The target was a 2'-5' RNA ligase family protein from Neisseriales.

Target sequence: MSERRLLLIAKPQPEVLSAMVQEVTKHQLHTRLGAALFAPENWHQSLSRPYRYEAGLCERLLLAGSRIAADCCVVTLNRISSQHAAAPGIHWAFRARGQPKGFLALLSAVRSALIAQGVDERQGHSPHVTISYRAPTPLSSRVIAPIDWTIDEIQLVLAGDSEPYRYRTLGRWALTTPRYPYAQLRLL

Starting minibinder sequence: SEFERELYRVVRERLRELGADVSEEVVELLFFFATRRTEGMSREEKRRKVRRKAAEYAELLRPRRR

The two are predicted to dock like this:
């Protein structure tokens, strides 16, 4: 009955997820959301649109994922706010500072790899991590303690095939670590 | 209640096995989530679920090896 979906994502590392959970609690958003709070193990950044499951497509997405060549990038989550999605419901999400160039390069690399496998990917993605897809009210933007998230891995996942709702990893691939970590030099 | 404090301790202790930097805010949210949808359960069923969820959360938040 459930419609299964394939998508490429980045998942926060344990320390990043812990910081995100801490900020949600500090702002009492878990009590406001109640049952609408998306399970923390499912929090992620989408890197593609969701595709209806089809075995041939799954194989092409696995090939695309294995051929993505992109550097690790840093996204700084600095607020939580609502957005009006195309789908019904009010979304609450972490959002990033600015327009991180590394993230845009990652999205470009993902799109190119998908196109090379005959998958049409035209949807833009902003850096955000949804914590609810059906919040009871809009949320005015809330500043949080900044969370630096180094995206160093991408995954192909299958959604909608289990109870409780979880993303099942079908493939995972490390991104390239820059030879010289420029973020460290920038602080000097 | 005393029973709720017992369940909270189960979550806290399991998560604190990760290291000193697991804050009370993290414990609180994960306890909130571990006890969700337990209203019709017996105390033993609640203990079992909370122990299972705490173990899952401890694994989820386990620091990556370098």
């Amino acid at each position: 009955m459930s419609e299964r979906r394939l998508l490429l994502i980045a998942k926060p590392q344990p320390e990043v997820l812990s910081a995100m959970v801490q900020e949600v609690t500090k702002h009492q958003l878990h009590t406001r959301l109640g049952a609408a709070l998306f399970a923390p193990e499912n929090w992620h950044q989408s890197l593609s649109r969701p595709y209806r499951y089809e075995a041939g497509l799954c194989e092409r997405l696995l090939l695309a994922g294995s051929r993505i060549a992109a550097d690790c990038c840093v996204v700084t989550l600095n607020r939580i706010s609502s957005q009006h999605a195309a789908a019904p419901g009010i979304h609450w999400a972490f959002r990033a500072r600015g327009q991180p160039k590394g993230f845009l390069a990652l999205l470009s690399a993902v799109r190119s790899a998908l196109i090379a496998q005959g998958v049409d990917e035209r949807q833009g993605h902003s850096p955000h991590v949804t914590i609810s897809y059906r919040a009871p009210t809009p949320l005015s933007s809330r500043v949080i303690a900044p969370i630096d998230w180094t995206i160093d891995e991408i995954q192909l996942v299958l959604a909608g095939d289990s109870e409780p709702y979880r993303y099942r990893t079908l493939g995972r691939w490390a991104l390239t670590t820059p030879r010289y970590p420029y973020a460290q030099l920038r602080l000097l | 209640s005393e029973f709720e404090r017992e369940l909270y301790r189960v979550v806290r202790e399991r998560l604190r096995e990760l290291g000193a930097d697991v804050s009370e805010e993290v414990v609180e949210l994960l306890f909130f989530f571990a006890t969700r949808r337990t209203e019709g359960m017996s105390r033993e069923e609640k203990r079992r679920k909370v122990r299972r969820k705490a173990a899952e959360y401890a694994e989820l938040l386990r620091p990556r090896r370098r």

Every structure and outcome here came from prediction, and none from measurement.

The first mutant, E25->L in the binder's second helix, was predicted to bind better and became the parent sequence. Like the glutamate, the leucine lay against target Q22, T25 and K26 and made a backbone hydrogen bond to T25. Since the partners were the same, the likely explanation was that a nonpolar side chain better suited the aliphatic parts of these polar residues.

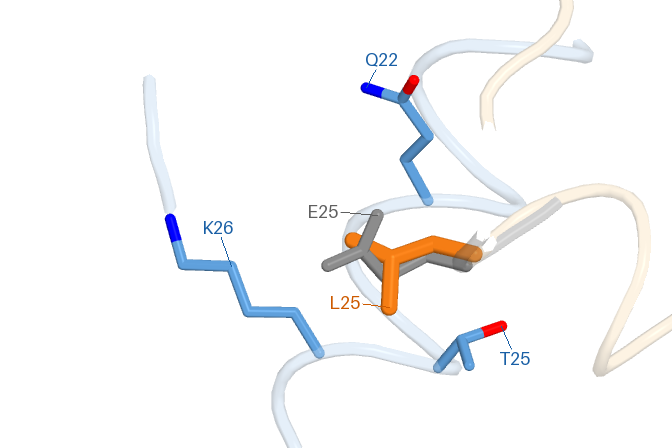
Binder E25->L, with the old side chain in gray, the new one in orange, and target Q22, T25 and K26 in blue. Only one of the repeated predictions is pictured each time, with dashes for its possible hydrogen bonds; the text follows the consensus of the predictions, so the two can differ.

With L25->E, L30->Y and F33->L together, computed binding went down. The tyrosine reached target V21 and P40, but the leucine at 33 kept only P40 of the target L37, A39 and P40 patch that the phenylalanine had covered. Binder L61 also lost target L17. Reversing the earlier gain and shrinking residue 33 could both have contributed, and the parent sequence was kept.

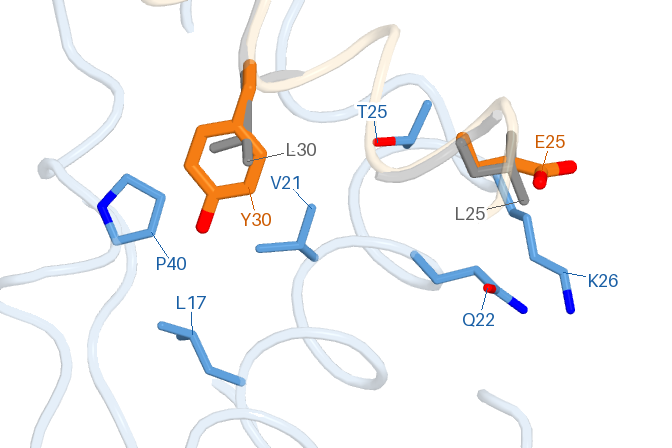
Binder L25->E and L30->Y, with target V21, Q22, T25, K26 and P40.

S23->G, in the loop before the second helix, left predicted binding about the same and was not adopted. The serine had hydrogen-bonded to target Q22, whereas glycine made no consistent contact. That bond was apparently worth little, as is often the case when water can substitute for a polar partner.

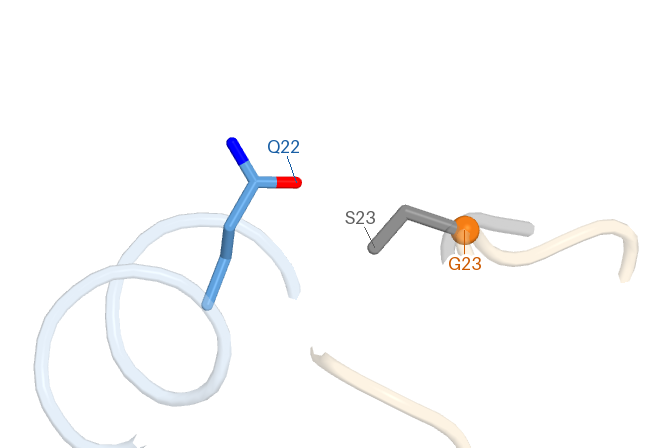
Binder S23->G beside target Q22.

The combination of V26->M, L29->F and L60->A was computed to be unfavorable. The larger residues reached further, methionine adding target S18 and phenylalanine trading target V24 for T25, L37 and P40. In the third helix, however, alanine gave up the leucine's contacts with target L17 and E41. The hydrogen bonds from binder L25 to target T25 and from binder E28 to target H30 also disappeared, so the added bulk may have shifted the second helix.

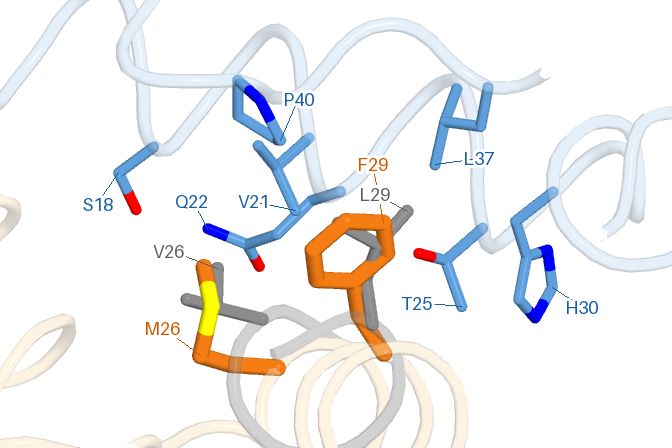
Binder L29->F and V26->M among target S18, V21, T25, H30, L37 and P40.

E28->F made the design less likely to bind, by the model. From the second helix, the glutamate had rested on target T25 and hydrogen-bonded to H30. The ring still touched that histidine but could not replace the bond, and binder L29 lost target V24. A polar partner seemed to suit this histidine better than extra hydrophobic surface.

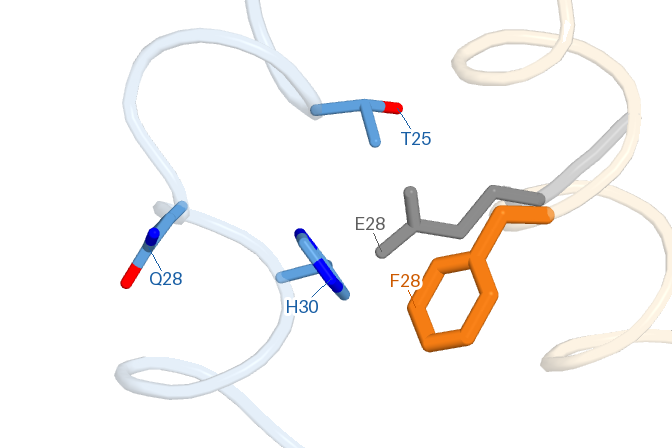
Binder E28->F near target T25, Q28 and H30.

The mutant carrying E13->A, L25->A and L60->Q was predicted to bind far worse. It could not be placed reliably on the target, leaving only the old contacts to interpret. Binder E13, in the first helix, had made no lasting contact, while L25 had covered target Q22, T25 and K26, and L60 had met target L17 and E41. Removing leucines from both contacting helices at once was a plausible cause.

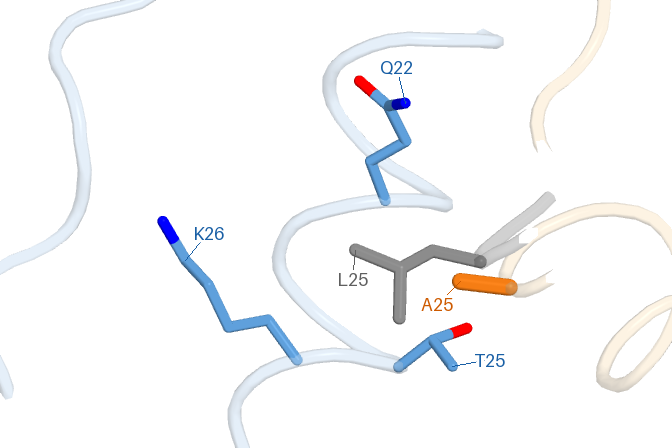
Binder L25->A with target Q22, T25 and K26.

Computed binding fell sharply with E28->R, F32->E and R36->K, and no dependable bound structure emerged. In the parent sequence, E28 had bonded to target H30, F32 had lain over target H30 and G34, and the loop residue R36 had bonded to the target backbone at A35 and L37. Reversing a charge, replacing a ring with an acid and losing arginine's branched hydrogen-bond donor could each have hurt, but their effects could not be separated.

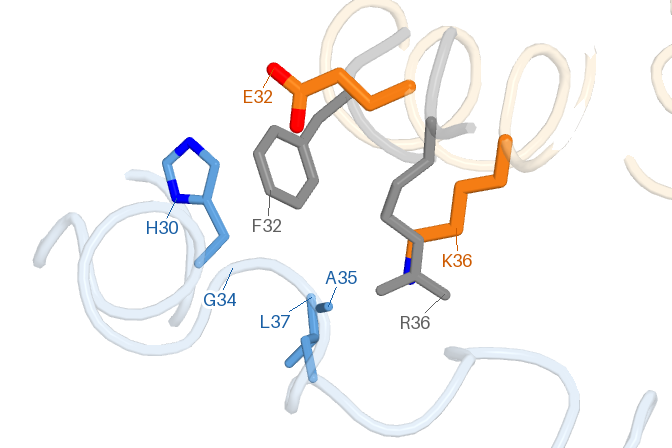
Binder R36->K and F32->E with target H30, G34, A35 and L37.

L29->Y, in the second helix, was predicted to bind worse. The tyrosine retained the leucine's contacts with target V21, V24 and H30 and added L37, P40 and W43, so the contacts alone did not explain the result. Perhaps this largely nonpolar patch accommodated a bulky ring or its hydroxyl only at a cost.

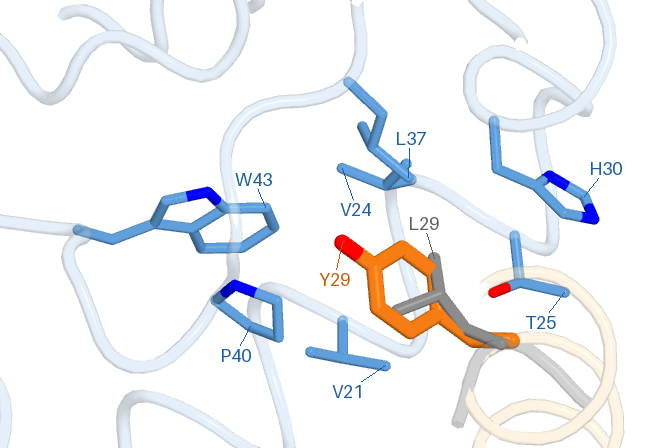
Binder L29->Y among target V21, V24, H30, L37, P40 and W43.

In the binder's C-terminal loop, R62->L was computed to be unfavorable. Both side chains only grazed target P14, which offered no local explanation. Elsewhere, binder R36 came near the like-charged target R134, although any link to the outcome was uncertain.

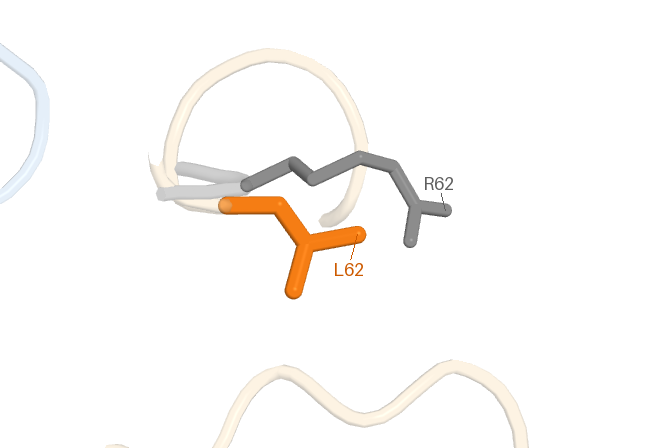
Binder R62->L, with no target residue near enough to be drawn.

Computed binding went up with L61->F, in the third helix. The leucine had touched only target L17 in the parent sequence, whereas the phenylalanine spanned L17, S18 and V21. The broader ring probably buried more of this face of the target helix. F61 joined L25 in the parent sequence.

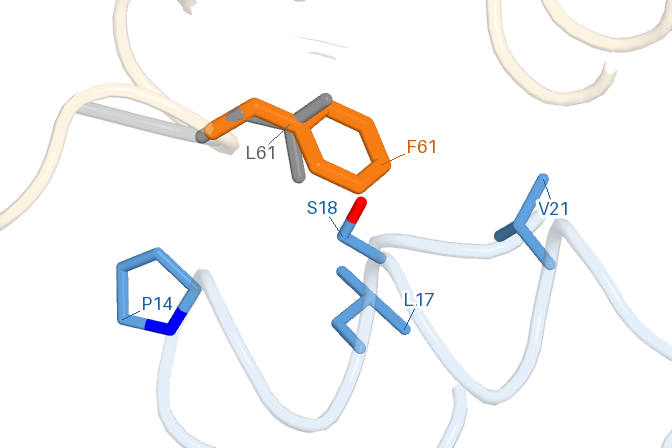
Binder L61->F beside target P14, L17, S18 and V21.

Next door, L60->V was computed to be roughly neutral, and the parent sequence stayed as it was. The shorter valine remained against target E41 but no longer reached L17. That contact seemed dispensable here, possibly because binder F61 also covered target L17.

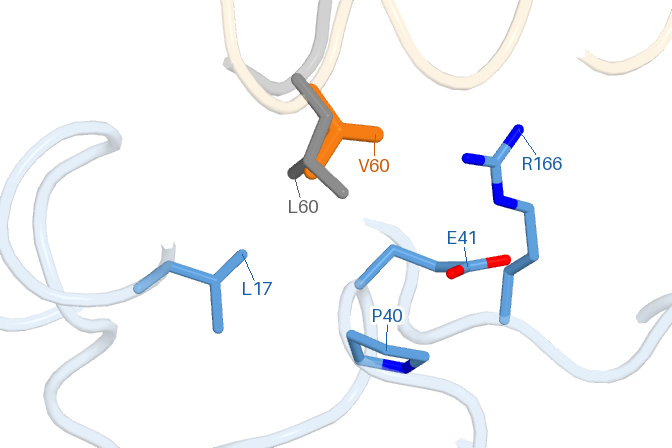
Binder L60->V with target L17, P40, E41 and R166.

Together, V26->H, F33->H and R36->F made the design far less likely to bind, by the model. Histidine 26 gained hydrogen bonds to target S18, but histidine 33 lost target L37 and P40, keeping only A39. The phenylalanine at 36 lay against target G34 and A35 without the arginine's bond to the backbone. The new polar contacts, including a salt bridge from binder K53 to target E41, apparently could not make up for such losses.

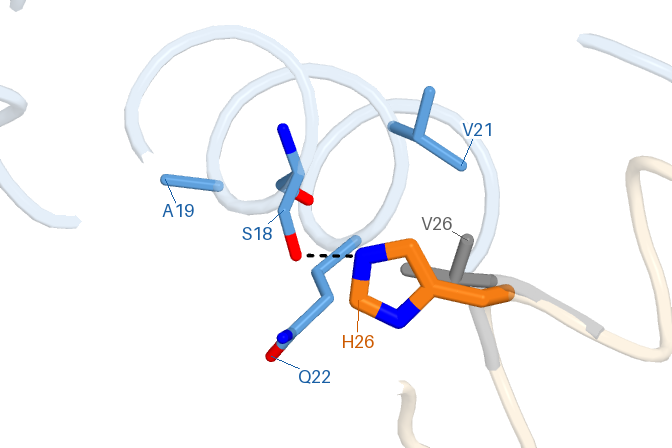
Binder V26->H near target S18, A19, V21 and Q22.

The substitutions F33->V, L60->V and R62->Y were computed to be strongly unfavorable as a set. Valine 33 only brushed target L37 and P40, binder R36 no longer lay against target A35, and tyrosine 62 found no stable partner. Valine 60 kept target E41, as it had when tried alone to little effect. Suspicion therefore fell on the lost ring at 33, though position 62 had also been sensitive to change.

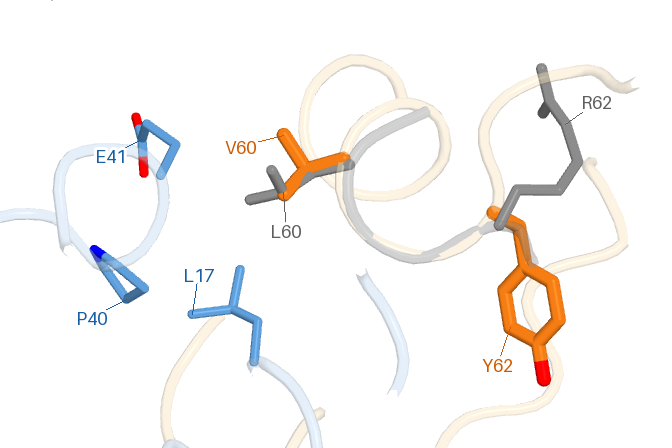
Binder L60->V and R62->Y, with target L17, P40 and E41.

L25->T lowered computed binding. Threonine still touched target Q22 and T25 but lost K26 and the backbone hydrogen bond, while binder L29 came away from target V24 and L37. Being shorter, more polar and less suited to a helix, it probably seated this segment less well, consistent with leucine's earlier advantage over glutamate.

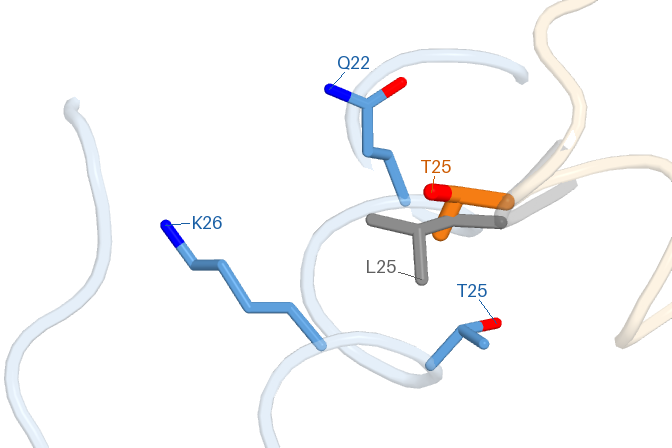
Binder L25->T against target Q22, T25 and K26.

A mutant with K53->R, Y57->F and L60->V, all in the third helix, was predicted to bind better. The lysine had lacked a consistent partner in the parent sequence, but arginine formed a salt bridge with target E41, despite lying near target R166. Phenylalanine 57 skimmed target P40 and E41, valine 60 again kept only E41, and binder R36 gained a bond to the backbone of target G34. Since the valine alone had been neutral, the gain probably involved position 53, 57 or both. All three substitutions were carried forward.

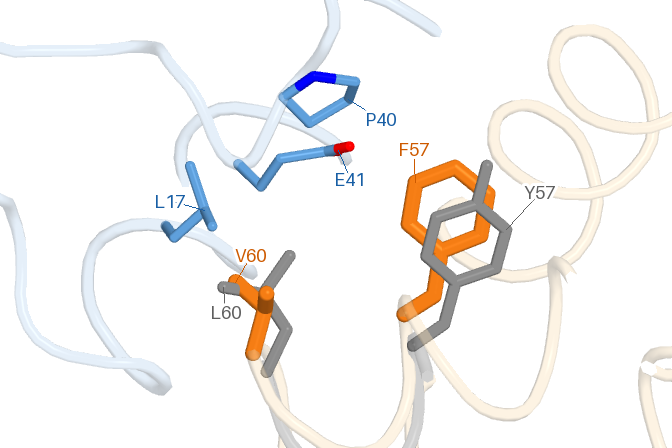
Binder L60->V and Y57->F near target L17, P40 and E41.

A large drop in computed binding followed the loop substitutions S23->Q, P63->L and R66->Y, and the mutant had no trustworthy placement on the target. Beforehand, binder S23 had bonded to target Q22, P63 had lightly touched target P14, and R66 had made no persistent contact. These sparse contacts did not account for so large an effect, though replacing a rigid proline might have altered the shape of the tail.

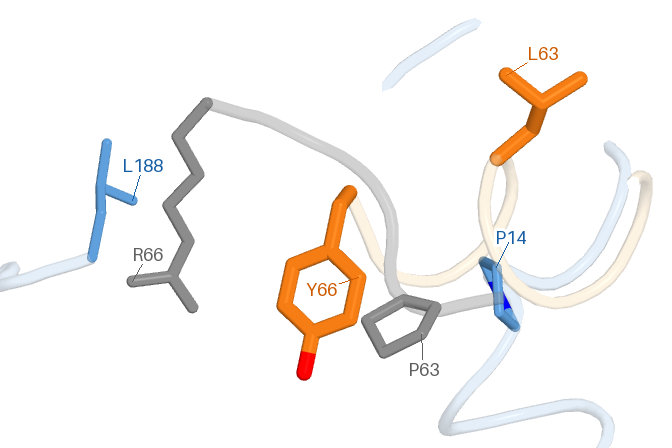
Binder R66->Y and P63->L, overlaid on the parent sequence's pose, with target P14 and L188.

With R53->K, F57->Y and F61->L, the design was predicted to bind far worse. The lysine lost the salt bridge to target E41 while staying near the positive target R166, although the tyrosine did rest against E41. The leucine fell short of target V21, and binder F33 lost target L37. These reversions undid much of two earlier favorable steps, supporting their joint value without ranking the individual residues, and the parent sequence was retained.

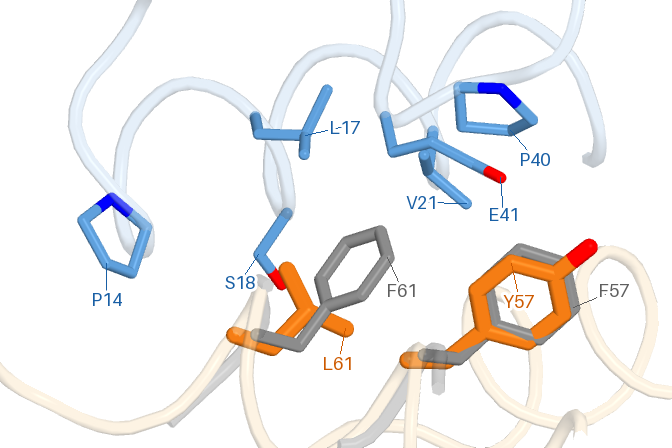
Binder F61->L and F57->Y with target L17, S18, V21, P40 and E41.

The best design overall thus carried E25->L, K53->R, Y57->F, L60->V and L61->F. It was predicted to bind far better than the starting sequence, and its interface was modelled with confidence.

Final sequence: SEFERELYRVVRERLRELGADVSELVVELLFFFATRRTEGMSREEKRRKVRRRAAEFAEVFRPRRR

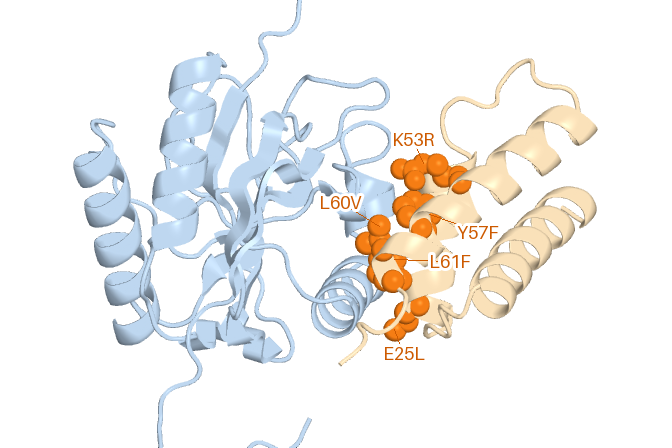
The whole final complex, with the target in pale blue, the binder in pale orange and the side chains that differ from the start as orange spheres.

Against this target, the predictions favored a hydrophobic face spread over two binder helices. Single substitutions gave the clearest support to leucine at 25, against target Q22 and T25, and phenylalanine at 61, across target L17, S18 and V21. Between them, binder V26 met target S18 and V21, and leucine was preferred to tyrosine at 29, beside target V21, V24, H30 and L37. Binder F32 covered target H30, T31 and G34, and F33 covered target L37, A39 and P40, though these rings were only ever replaced alongside other residues.

Around that face, the favored polar groups were a glutamate at 28 for target H30 and, on evidence from combined substitutions, arginines at 36 for the target backbone at G34, A35 and L37 and at 53 for target E41. The latter arrived with phenylalanine at 57. Salt bridges from binder E56 to target R166 and from binder R64 to target D152 were present but untested, while glycine at 23 and valine at 60 were tolerated.

The predictions argued against short or polar residues at 25, aromatic rings at 28 or 29, and combinations that shrank F33 or replaced R36. They also advised caution in the binder's C-terminal loop, where a substitution lowered computed binding even at a residue that scarcely met the target.